# Interface mutations in a minibinder designed against CsoS4B

The starting design, an 80-residue minibinder with helices followed by a C-terminal strand, had no reliably predicted position on its target, the carboxysome shell vertex protein CsoS4B of Prochlorococcus marinus subsp. pastoris. All structures and effects described here were computed, and none was verified by experiment.

Target sequence: MVCTQRVAGLGHMNLRILENNKGKKVVAVDPVGAREGNWVFTASGSAARFACPNPEVQTDLTIGGIIDYWESN

Starting binder sequence: SNSSYREAALRMVKEILERAKKALGEKGEIFQKLIDKIEKAIYAVPISKKEFDALVEEANKLLAENGIEMYNVDHLKVIQ

The two are predicted to dock like this:
Amino acid sequence: MVCTQRVAGLGHMNLRILENNKGKKVVAVDPVGAREGNWVFTASGSAARFACPNPEVQTDLTIGGIIDYWESN
Amino acid sequence: SNSSYREAALRMVKEILERAKKALGEKGEIFQKLIDKIEKAIYAVPISKKEFDALVEEANKLLAENGIEMYNVDHLKVIQ
Repeated sequence: MVCTQRVAGLGHMNLRILENNKGKKVVAVDPVGAREGNWVFTASGSAARFACPNPEVQTDLTIGGIIDYWESN
Repeated sequence: SNSSYREAALRMVKEILERAKKALGEKGEIFQKLIDKIEKAIYAVPISKKEFDALVEEANKLLAENGIEMYNVDHLKVIQ
């Protein structure tokens, strides 16, 4: 009998689809729990994996936080 | 006026630097000064745009000197 199990402890690291201002869709790792309709800020490039709690996550785009309101200065 | 995008983004930048420091072992100590500087700035409310931009640029430079590319902090909309 073959039993497949997933390792617990990484279950809240989801993928989200984001849209930029040109309408292009990109995939980001979501360590913060964003939801559809949220505006988020991201880190991109080889630094993106360092924005994830699990350093073994291979990503070039990571959601760093959710923008609740916007102040222009 | 107490919650700002700049504080949240700097906490993300600090996390990136801390993890880069860990990944580089002994060489990673070069990040500690900037990590401390960013931590102080987070507690100095409010953070000006000029101070924020300078800290992000300093972080980008230091990371790039060590082969880690960090682009601009962008904002995007979650659609799924």

## The binder's first helix and terminal strand

The first design changed binder lysine 77 to leucine, and the predicted effect was negative. A charged strand residue became hydrophobic, but neither version docked convincingly, so no contact could account for the loss.

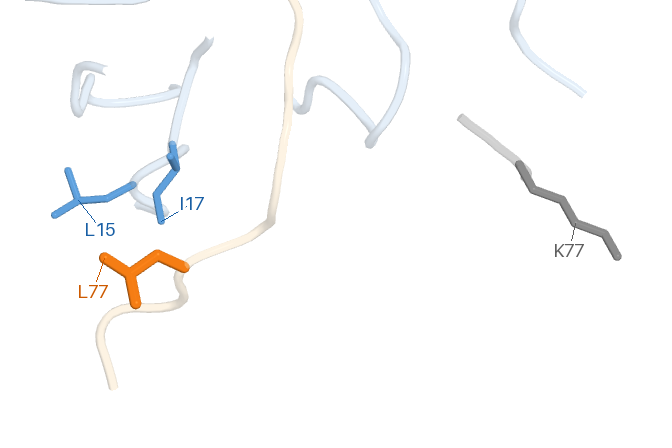
Lysine 77 to leucine near target Leu15 and Ile17, with the old binder laid onto the new pose, the old side chain gray, the new one orange and target residues blue. Throughout, dashed lines are the polar contacts of just the one model drawn; the discussion ignores those that don't recur across predictions.

Mutating arginine 19 to isoleucine, in the binder's first helix, was disfavored by the calculation. Placement stayed uncertain, although β-branched residues generally suit helices less well than arginine does.

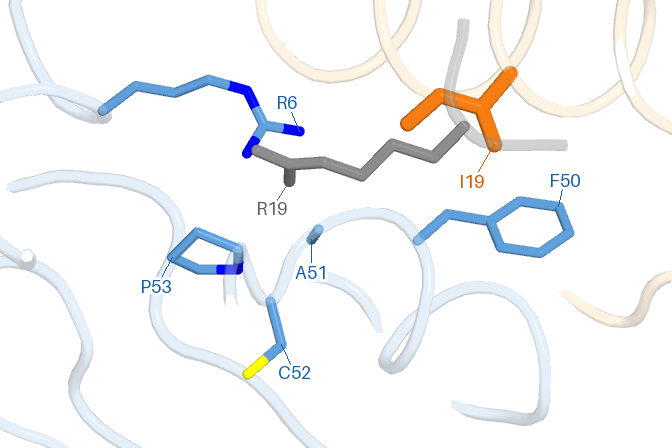
Arginine 19 to isoleucine, with target Arg6, Phe50, Ala51, Cys52 and Pro53.

Glutamate 15 to leucine in that helix, combined with aspartate 74 to isoleucine and isoleucine 79 to lysine in the strand, was predicted to be neutral. The more positive binder still lacked a defined binding mode and was not retained.

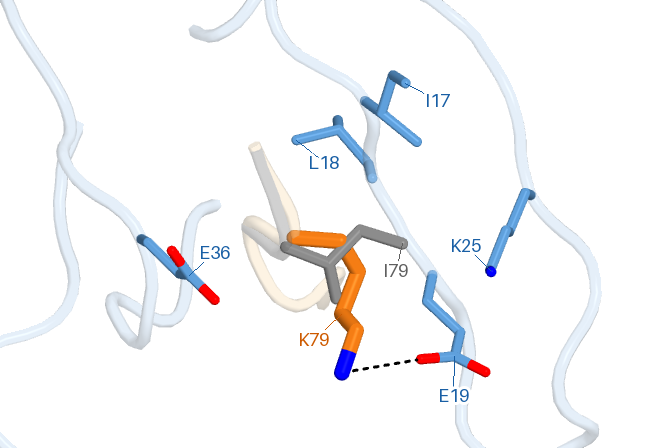
Isoleucine 79 to lysine, with target Ile17, Glu19, Lys25 and Glu36.

Glutamate 15 to methionine, alanine 20 to phenylalanine and glutamine 80 to arginine together gave a probable predicted loss. They added hydrophobic bulk to the helix and positive charge to the strand's end, without yielding an interpretable interface.

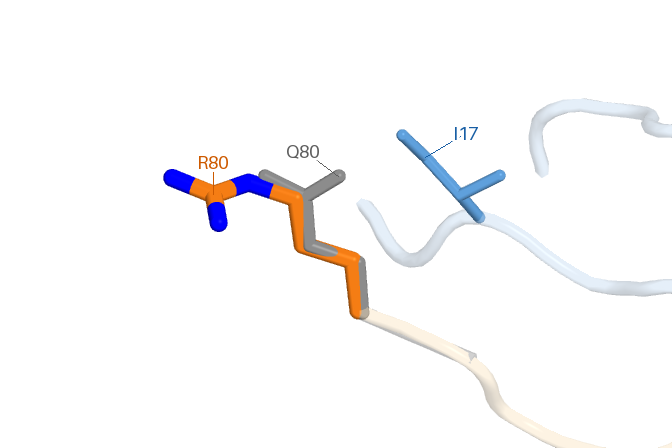
Glutamine 80 to arginine, beside target Ile17.

Changing arginine 19 to tryptophan was expected to reduce affinity, and docking remained unresolved. Both an aliphatic and an aromatic replacement had now fared worse, suggesting a role for arginine's polarity or flexibility. The starting design remained the incumbent.

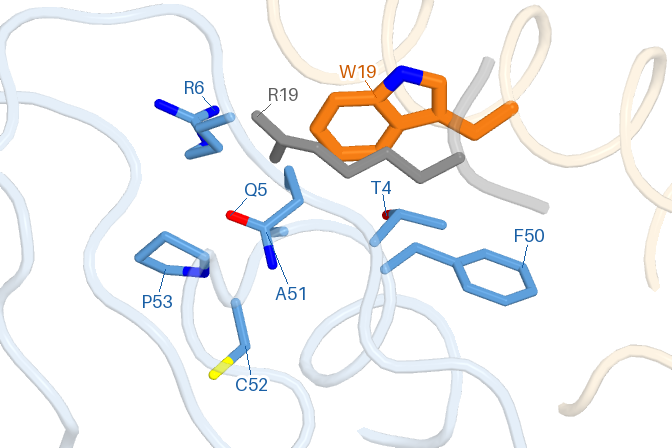
Arginine 19 to tryptophan, with target Thr4 to Arg6 and Phe50 to Pro53.

## The strand and the loop leading into it

The next design combined asparagine 66 to glutamine, tyrosine 71 to lysine and leucine 76 to tyrosine. It brought a predicted gain and became the incumbent.

A defined interface emerged along the binder's strand. Binder Tyr76 lay against target Leu18, Glu19, Asn20, Val26 and Thr42, a mixed surface plausibly suited to an aromatic ring with a polar tip. Main-chain hydrogen bonds joined it to target Val40, and binder Lys71 to target Ser44. Gln66, in the binder's third helix, made no persistent contact. No single mutation could be credited.

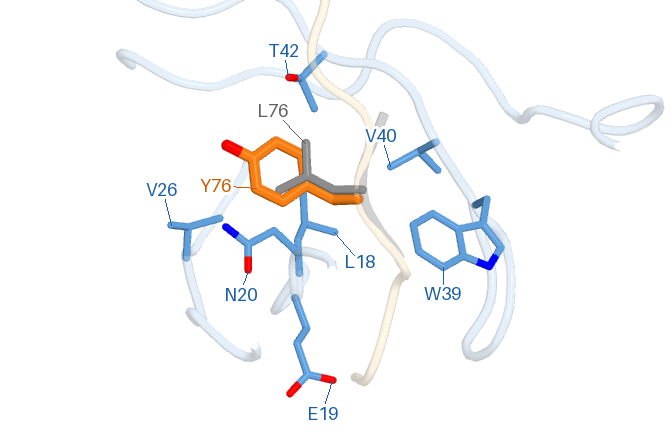
Leucine 76 to tyrosine, among target Leu18, Glu19, Asn20, Val26, Val40 and Thr42.

On this background, tyrosine 76 to valine left predicted affinity about unchanged, and tyrosine was kept. Valine preserved the backbone bond to target Val40 and packing with Leu18 and Asn20, but no longer reached Glu19, Val26 or Thr42. Elsewhere, the binder's first two residues gained contacts with target Asp68, while binder Tyr5 left target Ile67 and binder Asp74 lost a hydrogen bond to target Thr42. The aromatic ring thus appeared dispensable here.

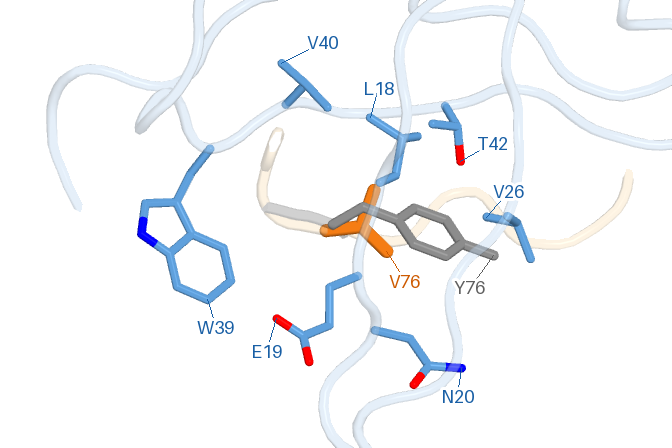
Tyrosine 76 to valine, with target Leu18, Asn20, Val26 and Val40.

Methionine 70 to phenylalanine, paired with glutamine 80 to asparagine, produced a large predicted gain, and both were carried forward. In the binder's loop, Met70 had touched only target Ala47, whereas Phe70 also covered Ala43. Small alanine side chains may leave room for a rigid ring to bury itself.

Nearby, binder Lys71 gained packing with target Ser44, and binder Asn72 gained a backbone hydrogen bond to it. Binder Asn80 reproduced glutamine's backbone bond and packing with target Ile17. The contacts therefore pointed toward Phe70, although it was not tested alone.

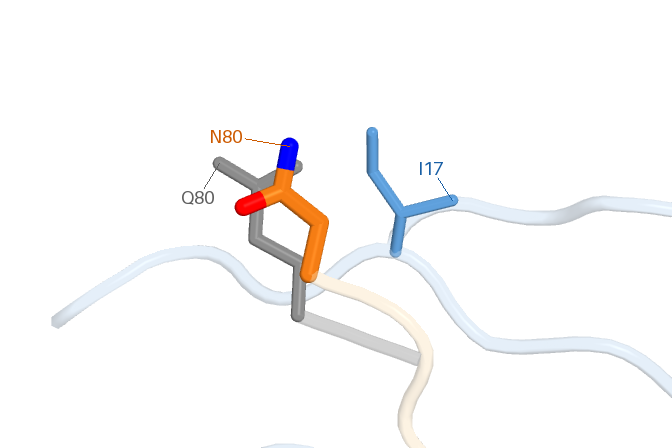
Glutamine 80 to asparagine, beside target Ile17.

A design carrying histidine 75 to leucine, tyrosine 76 to arginine and asparagine 80 to isoleucine was predicted to be deleterious. Binder Leu75 exchanged target Trp70 for Phe41 while keeping Ile67, and binder Ile80 maintained the contacts with target Ile17. Binder Arg76 kept its backbone bond but packed only against target Leu18 and Val26. Binder Lys71 lost target Gly45, and binder Asn72 lost backbone bonds to target Ser44. Since valine had been tolerated at position 76, arginine's charge beside hydrophobic residues was a likelier cost than reduced packing, though the other mutations may have contributed.

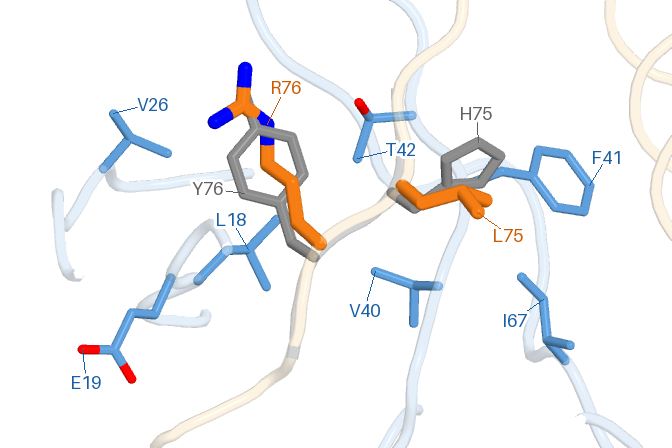
Tyrosine 76 to arginine and histidine 75 to leucine, with target Leu18, Val26, Phe41 and Ile67.

## The helices

Asparagine 2 to tyrosine, at the start of the first helix, had no appreciable predicted effect and was not adopted. A hydrogen bond to the backbone of target Tyr69 gave way to packing against target Trp70, while binder Ser4 picked up contacts with Tyr69. Binder Lys71 and Asn72 lost the same contacts as in the preceding design, so these were apparently either minor or compensated.

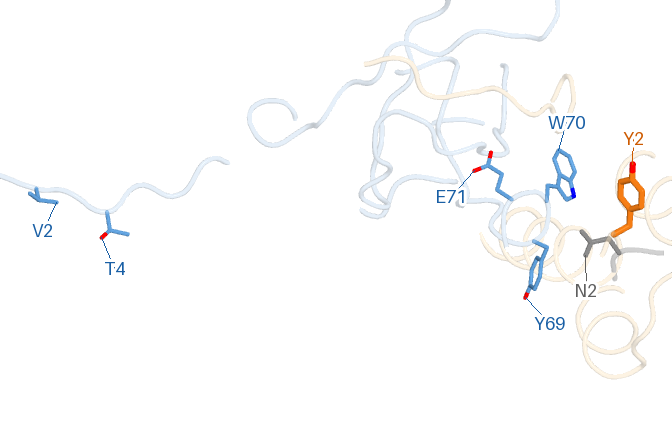
Asparagine 2 to tyrosine, near target Tyr69, Trp70 and Glu71.

Arginine 6 to glutamine, arginine 19 to methionine and alanine 20 to leucine together caused a large predicted loss, and the binder could no longer be placed reliably. In the incumbent, binder Arg6 had no lasting target contact. Binder Arg19, despite lying near the like-charged target Arg6, had hydrogen-bonded to the backbone of target Phe50 and Cys52, and both it and binder Ala20 had rested against Phe50.

Methionine cannot donate those bonds, which offered an explanation consistent with the earlier losses on replacing this arginine. Leucine may also have crowded target Phe50, but the effects were not separated.

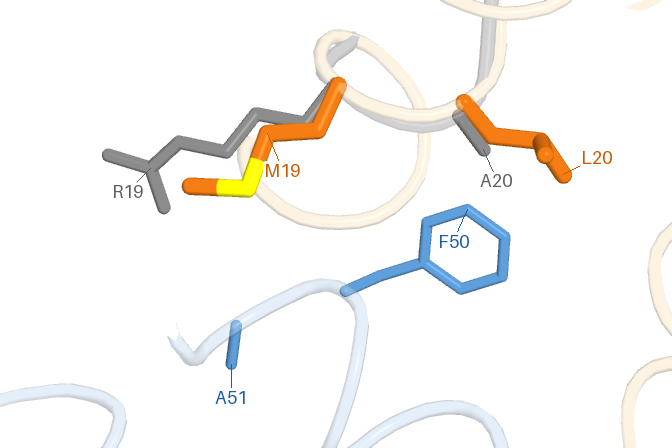
Arginine 19 to methionine and alanine 20 to leucine near target Phe50 and Ala51, with the old binder laid onto the new pose.

Asparagine 60 to lysine, in the third helix, was expected to enhance affinity and entered the incumbent. Neither side chain consistently touched the target. Binder His75 gained packing with target Phe41, and binder Asn72 lost a hydrogen bond to target Ser44. These remote changes did not clearly explain the gain, which may have reflected altered charge or lysine's greater helix propensity.

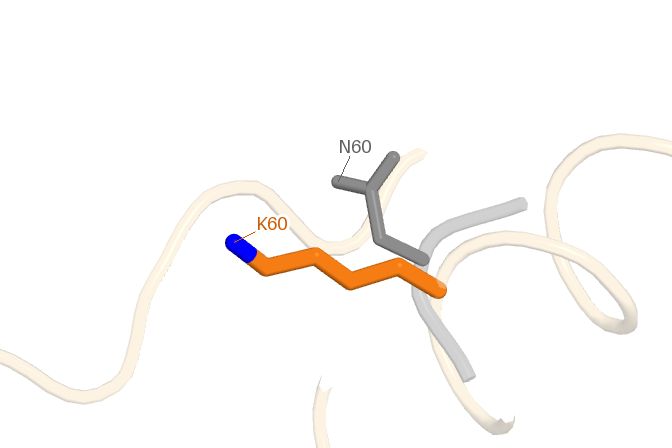
Asparagine 60 to lysine, with no target residue close enough to be drawn.

## The two faces of the strand

The calculation disfavored the combination of aspartate 74 to asparagine, tyrosine 76 to valine and asparagine 80 to serine. Binder Asn74 kept only the backbone-to-backbone bond with target Thr42. Binder Val76 packed against target Leu18, Asn20 and Val40, giving up Glu19, Val26 and Thr42. Binder Ser80 lost the backbone bond to target Ile17 and merely grazed that region.

Binder His75 also left target Phe41, although binder Asn2 and Met12 gained contacts with target Tyr69 and Ala51, respectively. Because Val76 alone had been neutral in an earlier background, the loosened strand end or the change at position 74 seemed the likelier cause.

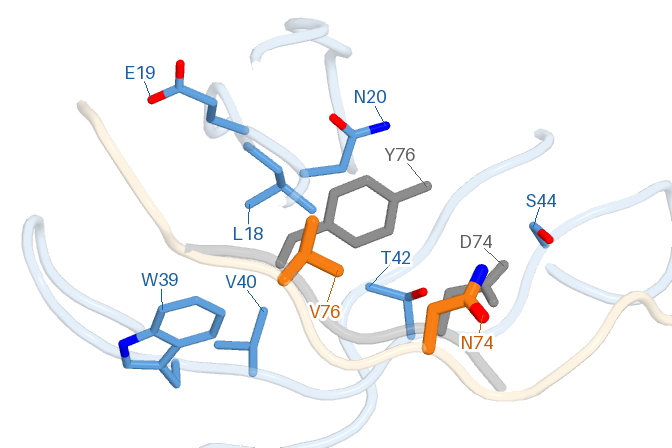
Tyrosine 76 to valine and aspartate 74 to asparagine, with target Leu18, Asn20, Val40 and Thr42.

Tyrosine 5 to methionine, valine 73 to leucine and histidine 75 to glutamate were jointly predicted to be neutral, leaving the incumbent in place. All three binder positions lost firm packing against target Phe41, though Met5 and Glu75 still met target Ile67. New hydrogen bonds from binder Ser1 and Ser4 to target Glu71, and packing of binder Arg19 against target Cys52, may have compensated.

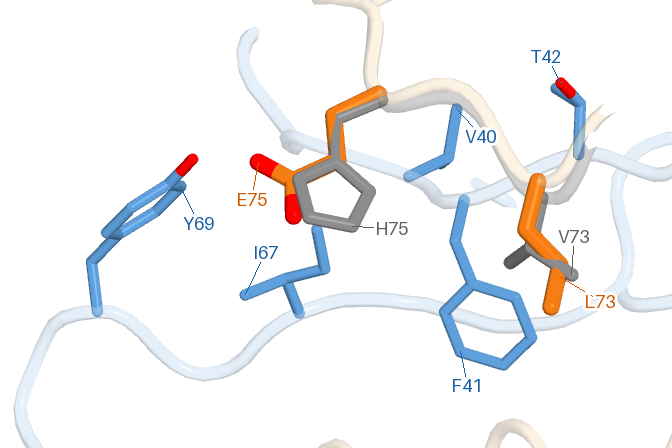
Histidine 75 to glutamate and valine 73 to leucine, with target Phe41, Thr42 and Ile67.

## The complete interface

The best design carried asparagine 60 to lysine, asparagine 66 to glutamine, methionine 70 to phenylalanine, tyrosine 71 to lysine, leucine 76 to tyrosine and glutamine 80 to asparagine. It showed a large predicted gain over the start and a confidently modelled interface.

Final binder sequence: SNSSYREAALRMVKEILERAKKALGEKGEIFQKLIDKIEKAIYAVPISKKEFDALVEEAKKLLAEQGIEFKNVDHYKVIN

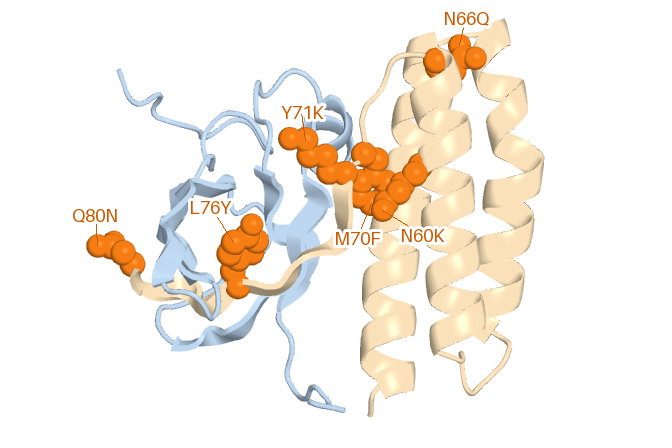
The final complex, with the target pale blue, the binder pale orange and side chains that differ from the start as orange spheres.

The predictions favored a binder whose residues 69 to 80 formed main-chain hydrogen bonds with target Ile17, Glu19 and several residues between Gly37 and Ala47. Along this segment, they preferred phenylalanine at 70, over target Ala43 and Ala47, together with asparagine at 80. Position 76 accepted uncharged tyrosine or valine against target Leu18, while binder Val78 and Ile79 supplied further hydrophobic packing. In the first helix, Met12 and its neighbors covered target Phe41, and binder Ile16, Ala20 and Ala23 met target Phe50, with binder Arg19 bonding to the adjacent target backbone. Lysine at 60 was favored without direct contact.

The calculations argued most consistently against hydrophobic replacements for binder Arg19. Bulky residues at 20, arginine at 76 and serine at 80 also appeared best avoided, although each was examined only alongside other mutations.